# Designing a minibinder against a Ktedonobacteria TIR domain protein

The target is a Toll/interleukin-1 receptor (TIR) domain-containing protein from Ktedonobacteria.

Target sequence: MTSLPDNTTSANSQQPQRTQVFISYSRKDKRYLDELHTQLSIYVRTGYINYWDDTKIRPGAHWREELDQALNSARIAVLLVSSNFLASNFILDYELPPLLAAEKRKETKIISVILNPCAYKLTELANMQMMNEPSQPLSSISESQRQQVWLKVAEEVKNSLGSA

Starting binder: SNVTPEQLAILKELEKELEVLFKKMDLIEPEKSFYALLDKVMNGEMTTEEIDELIKQFKSYLFYLKMRD

Every structure and outcome here is computed, and none has been measured in the lab.

## Helix 3 and the target's Pro59

The first mutant combines Phe34→Val in binder helix 2 with Tyr61→Phe in helix 3. Both original rings rest on target Pro59, and Tyr61 also meets target Ile57. How does it stack up against the incumbent, our starting design?

Prediction: far behind. Both replacements keep those partners, but binder Asp26 loses its links to target Lys30. The smaller valine or the missing hydroxyl may shift the fit; the pair can't tell us which.

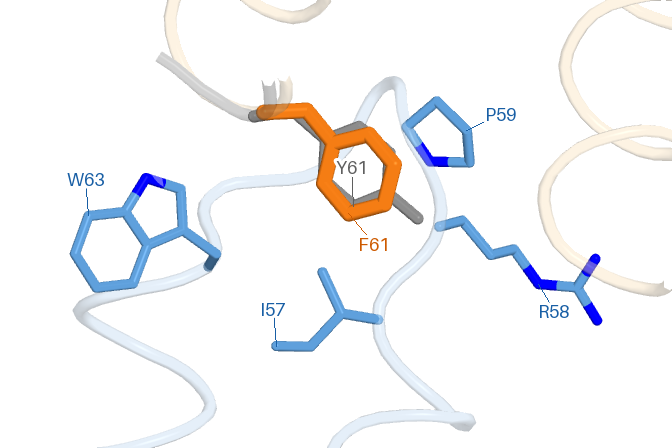
Tyr61→Phe beside target Ile57, Pro59 and Trp63, with the old side chain gray, the new one orange and target residues blue. These views use one predicted model apiece and draw its polar contacts as dashes; the text goes by what most predictions agree on, which may be fewer bonds.

Next, Tyr61→Thr replaces the ring over target Ile57 and Pro59, while Lys66→Ala trims a helix 3 residue with no lasting target contact. What does this do to affinity?

Prediction: lowers it sharply. Thr61 touches Pro59 and hydrogen-bonds to its backbone but misses Ile57, and binder Ser33 leaves target Arg58. Ala66 makes no steady contact. Threonine is probably too short to replace the ring, though the alanine could contribute.

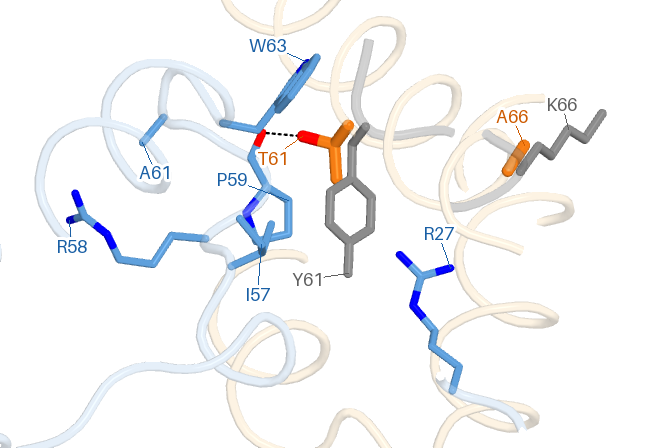
The Tyr61→Thr, Lys66→Ala mutant near target Ile57, Pro59 and Trp63.

Tyr61→Glu, on its own, swaps that same ring on Ile57 and Pro59 for a carboxylate. Is binding increased, decreased or unchanged?

Prediction: greatly decreased. The binder has no reliable placement, so new contacts can't be read. A charge against these nonpolar target side chains would likely shed water with little in return.

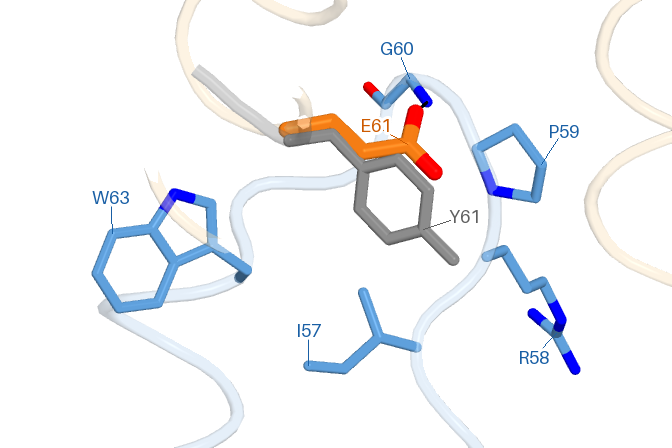
Tyr61→Glu beside target Ile57, Pro59 and Gly60.

## Around the target's Trp63 and Phe90

Met25→Trp changes a helix 1 residue lying against target Arg27. With it comes Tyr64→Met in helix 3, where the tyrosine hydrogen-bonds to target Asp54 and nestles among Ile57, Trp63 and Phe90. How is binding affected?

Prediction: negatively. Trp25 keeps Arg27 and adds target Lys28. Met64 holds Ile57 and Trp63 but gives up Asp54 and Phe90, and the salt bridge from binder Asp26 to target Lys30 disappears. Methionine plausibly supplies only part of tyrosine's packing and none of its polar bonding, although Trp25 may share responsibility.

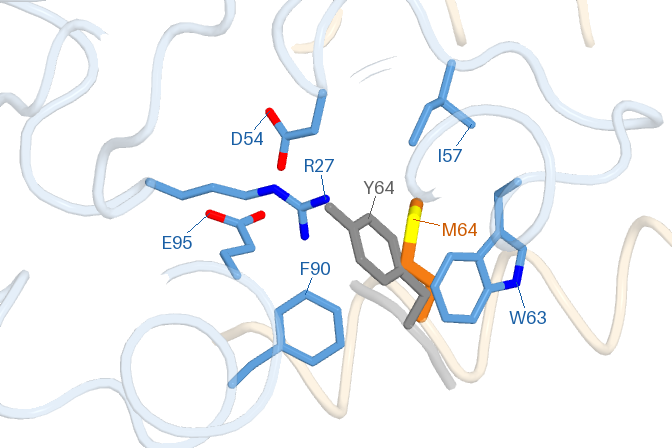
Tyr64→Met among target Asp54, Ile57, Trp63 and Phe90.

Now Met25→Phe, at the contact with target Arg27, joins Met67→Ile, at a helix 3 position touching target Trp63 and Phe90. Is this a better, worse or equivalent binder?

Prediction: a better binder. Phe25 stays on Arg27, Ile67 keeps Phe90 but not Trp63, and binder Pro30 gains target Thr55. Both replacements are less flexible than methionine and may cost less to fix in place, but neither is tested alone. This becomes the incumbent, carrying both mutations forward.

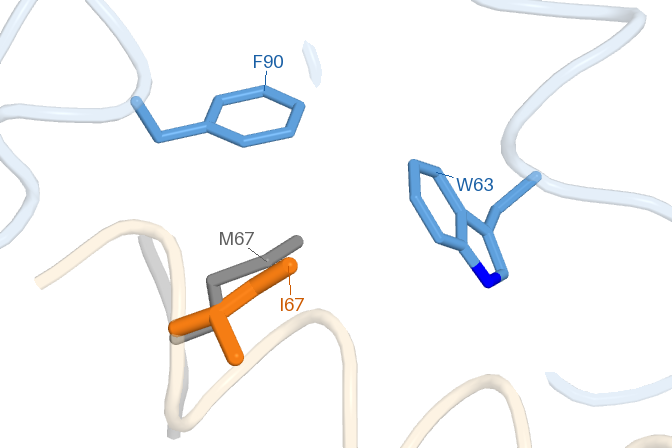
Met67→Ile beside target Trp63 and Phe90.

Tyr61→Phe and Tyr64→Asp alter both central tyrosines, the first lying on target Ile57 and Pro59, the second spanning Asp54, Ile57, Trp63 and Phe90. Is binding impaired?

Prediction: yes, severely. The complex has no dependable arrangement. Asp64 would remove a ring and put negative charge near target Asp54, which seems the likelier cause, though Phe61 can't be cleared.

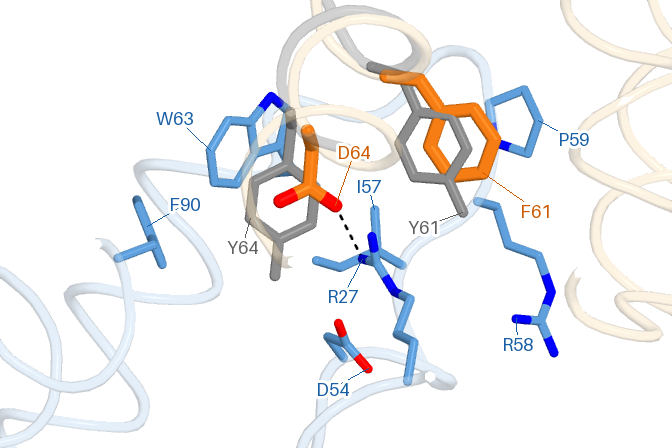
Tyr64→Asp and Tyr61→Phe near target Asp54, Ile57, Pro59, Trp63 and Phe90.

Leu27→Gln changes a binder loop residue that leans on target Arg27, while Tyr64→Ala removes the ring between target Asp54, Trp63 and Phe90. Where does this mutant stand against the incumbent?

Prediction: a long way behind, with its position on the target uncertain. Alanine presumably leaves the tyrosine's site mostly empty, and the more polar Gln27 may add to the loss.

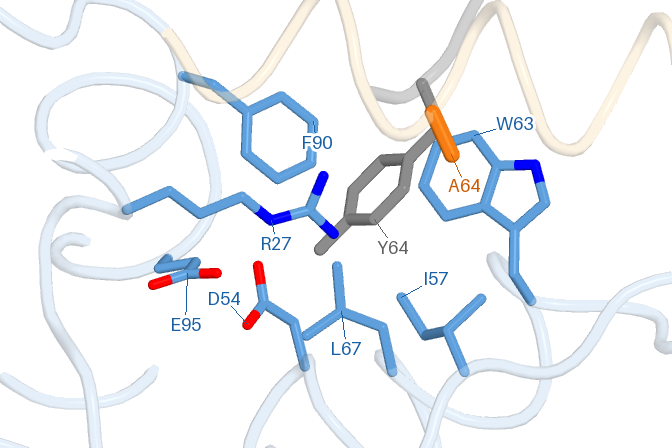
Tyr64→Ala among target Asp54, Ile57, Trp63 and Phe90.

## The binder's tip and the surrounding rim

Asp69→Tyr changes the binder's last residue, which hydrogen-bonds to target Ser26 and the Arg27 backbone and forms a salt bridge with Arg27. What happens to affinity?

Prediction: it drops steeply. Tyr69 trades all of that for packing on target Lys28, and binder Leu65 stops resting on Arg27. A compact acid appears to suit this positively charged loop better than a bulky neutral ring.

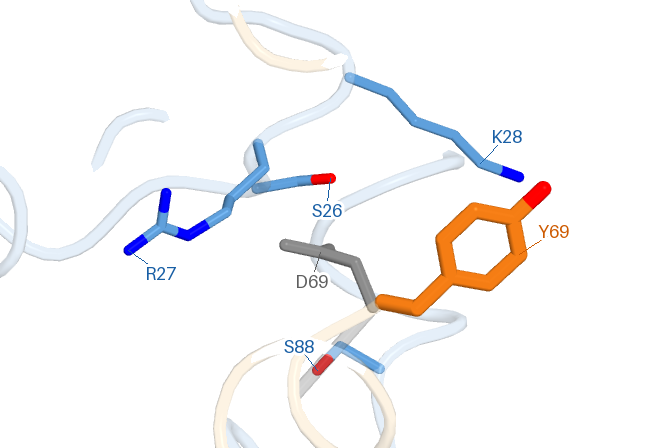
Asp69→Tyr beside target Ser26, Arg27 and Lys28.

Tyr64→Pro replaces the ring that meets target Asp54, Ile57, Trp63 and Phe90, and Asp69→Asn neutralizes the side chain paired with target Arg27. Does binding increase, decrease or hold?

Prediction: it decreases heavily, and no trustworthy complex emerges. Proline lacks a backbone NH and probably distorts helix 3, besides removing the ring. Asparagine's separate effect is unknown.

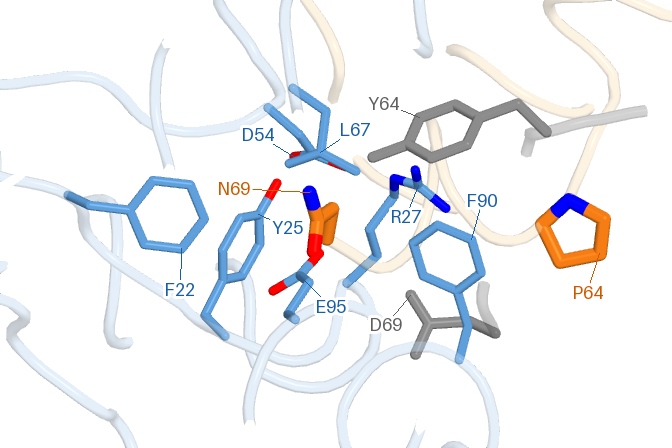
The Tyr64→Pro, Asp69→Asn mutant laid onto the earlier design's pose, near target Arg27, Asp54 and Phe90.

Leu27→His alters the loop contact with target Arg27, and Phe58→Tyr adds a hydroxyl to a helix 3 ring covering target Pro59 and Gly60. How does binding respond?

Prediction: very negatively. His27 finds no steady partner, Tyr58 keeps only Pro59, and binder Asp26 loses its backbone hydrogen bond to target Lys30. New packing on target Lys28 and Trp63 evidently doesn't compensate. Either mutation might have unsettled the fit.

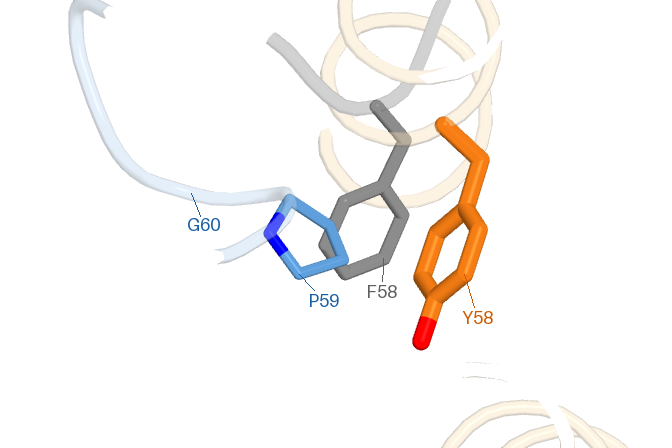
Phe58→Tyr beside target Pro59 and Gly60.

Arg68→Leu and Asp69→Gly rework the tip. Binder Arg68 forms salt bridges with target Asp54 and Glu95, hydrogen-bonds with Tyr25 and Ser88, and lies against Arg27, Phe90 and Ile91; Asp69 grips target Ser26 and Arg27. Better, worse or equivalent?

Prediction: a much worse binder. Leu68 retains only its packing on Arg27 and Phe90, and Gly69 makes a backbone hydrogen bond to target Lys28. Losing the tip's polar network is the likely cost.

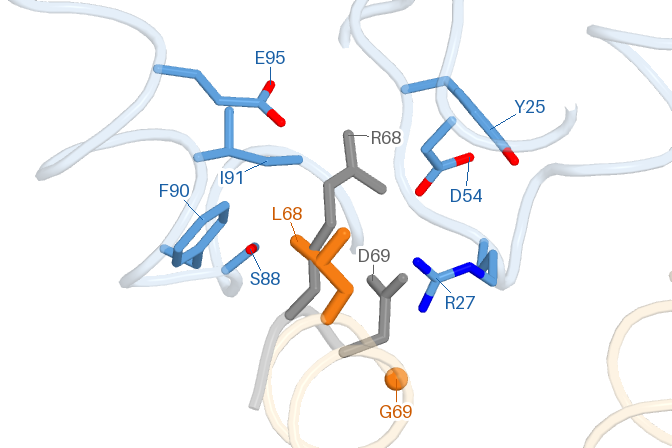
The Arg68→Leu, Asp69→Gly mutant near target Arg27, Asp54, Phe90 and Glu95.

Leu54→Ile reshapes a helix 3 side chain that only grazes target Gly60. Does binding suffer?

Prediction: no, it's preserved. Ile54 has no persistent target contact, while binder Phe22 settles onto target Pro59. A similar hydrophobe at the periphery seems to matter little, and the incumbent keeps Leu54.

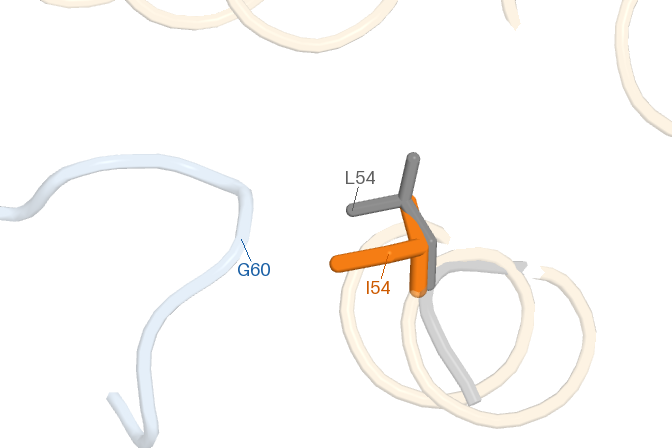
Leu54→Ile near target Gly60.

Phe22→Val shrinks a helix 1 residue that brushes target Pro59. Alongside it, Asp26→Pro replaces a loop residue that holds target Lys30 by a salt bridge and a backbone hydrogen bond, though it also sits near the like-charged Asp34. How does the mutant compare with the incumbent?

Prediction: far behind. Val22 loses touch with the target, Pro26 merely rests on Lys30, and binder Phe34 comes off Pro59. Lost bonding and looser packing probably outweigh any relief from repulsion, though the two mutations can't be separated.

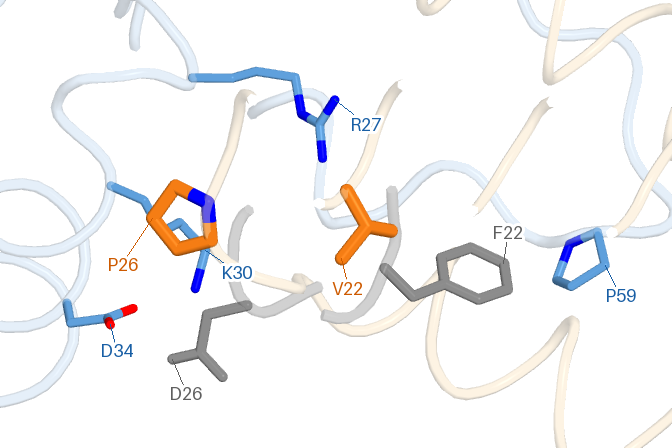
Asp26→Pro and Phe22→Val near target Lys30, Asp34 and Pro59.

Arg68→Leu now comes alone, replacing the side chain that bridges target Asp54 and Glu95 while leaving binder Asp69 in place. What does it do to affinity?

Prediction: lowers it greatly. Leu68 again touches just Arg27 and Phe90, and Asp69 lets go of target Ser26. This mutation is enough by itself, suggesting that arginine both satisfies the target's acids and positions its own neighbor.

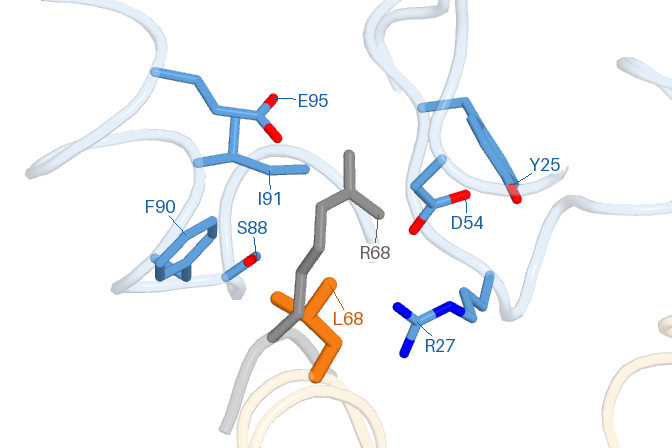
Arg68→Leu among target Arg27, Asp54, Phe90 and Glu95.

Glu29→Gln neutralizes a helix 2 residue that skims target Thr55, and Arg68→Trp puts a large ring in place of the charge paired with target Asp54 and Glu95. Is binding increased, decreased or unchanged?

Prediction: strongly decreased. Gln29 makes no regular contact. Trp68 reaches only Arg27 and Phe90, and binder Asp69 loses its Ser26 hydrogen bond and Arg27 salt bridge. The resemblance to leucine suggests that bulk can't replace charge, though Gln29's share is unknown.

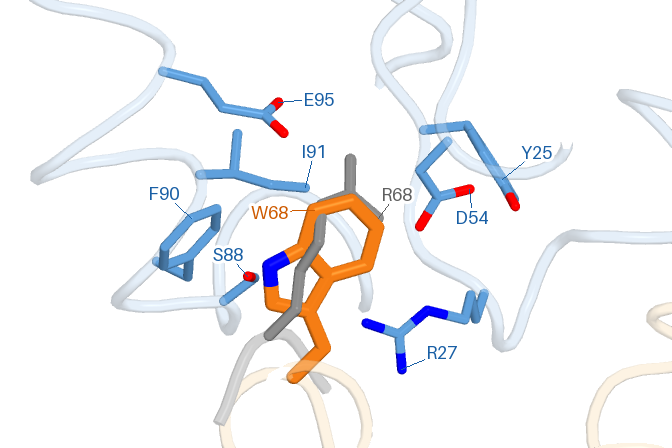
Arg68→Trp among target Arg27, Asp54, Phe90 and Glu95.

## Helix 2 and the target's Thr55–Gly60 stretch

Phe25→Met restores the original residue against target Arg27, and Pro30→Gln changes a helix 2 position touching target Thr55 and Pro59. How is binding affected?

Prediction: it isn't, really. Met25 stays on Arg27, although binder Leu27 and Leu65 stop packing there. Gln30 keeps Pro59 and hydrogen-bonds to the Thr55 backbone. Both positions may be tolerant, or their effects may cancel. The incumbent stays.

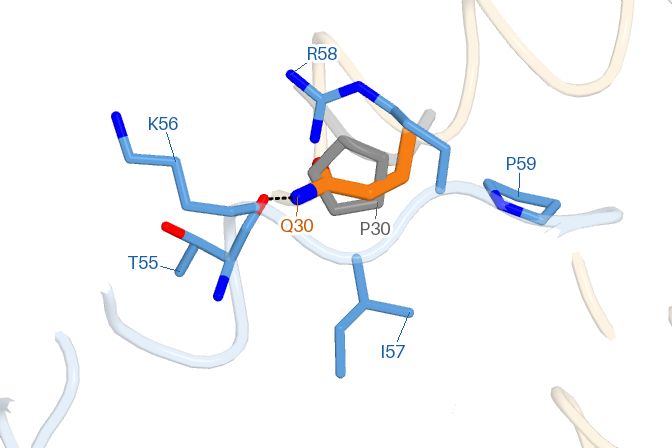
Pro30→Gln beside target Thr55, Arg58 and Pro59.

Leu37→Asp introduces a charge in helix 2, where the leucine makes only glancing contact with target Gly60. Is the result better, worse or equivalent?

Prediction: a better binder. Asp37 is just as marginal against Gly60, and binder Phe22 now rests on target Pro59. That contact also appears in mutants predicted to be level or worse, so the contacts don't explain the gain. This mutant becomes the incumbent.

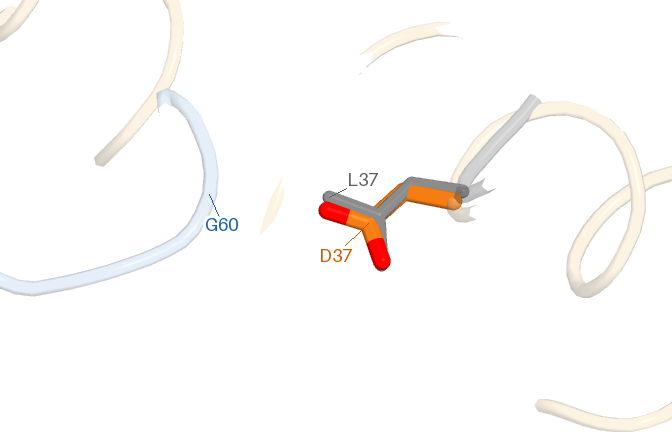
Leu37→Asp near target Gly60.

## What this target wants

The best design carries Met25→Phe, Leu37→Asp and Met67→Ile. It is predicted to bind far better than the start, with a confidently modelled interface.

Final binder: SNVTPEQLAILKELEKELEVLFKKFDLIEPEKSFYADLDKVMNGEMTTEEIDELIKQFKSYLFYLKIRD

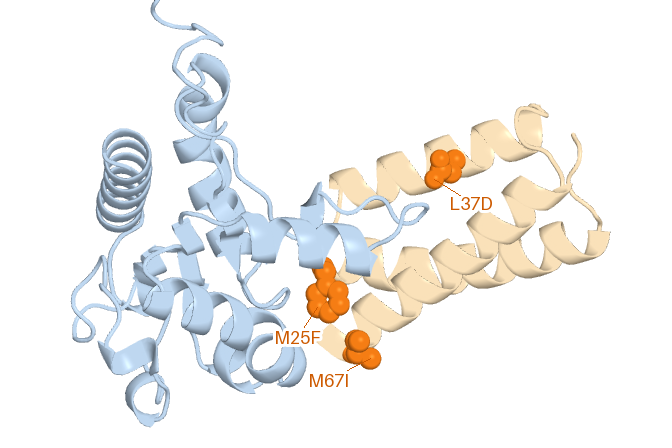
The whole final complex, with the target pale blue, the binder pale orange and side chains that differ from the start as orange spheres.

The predictions favor an interface carried by helix 3. Binder Tyr61 lays a ring over target Ile57 and Pro59, with Phe22, Phe34 and Phe58 also gathered around that proline. Tyr64 combines packing on target Trp63 and Phe90 with a hydrogen bond to Asp54. Arg68 supplies a long, positively charged side chain for target Asp54 and Glu95.

Around that core, they favor acids at binder position 26, facing target Lys30, and at 69, although the latter's contacts with target Ser26 and Arg27 aren't steady in the final model. Phe25 and Ile67 are favored as a pair, Leu27 adds nonpolar contact with target Arg27, and aspartate is preferred to leucine at 37. Positions 25, 30 and 54 seem to allow some variation.

They argue against an acid at 61 and against leucine at 68 or tyrosine at 69. Shrinking either central tyrosine, or putting proline at 26 or 64, also looks best avoided, though that evidence comes mostly from paired mutations.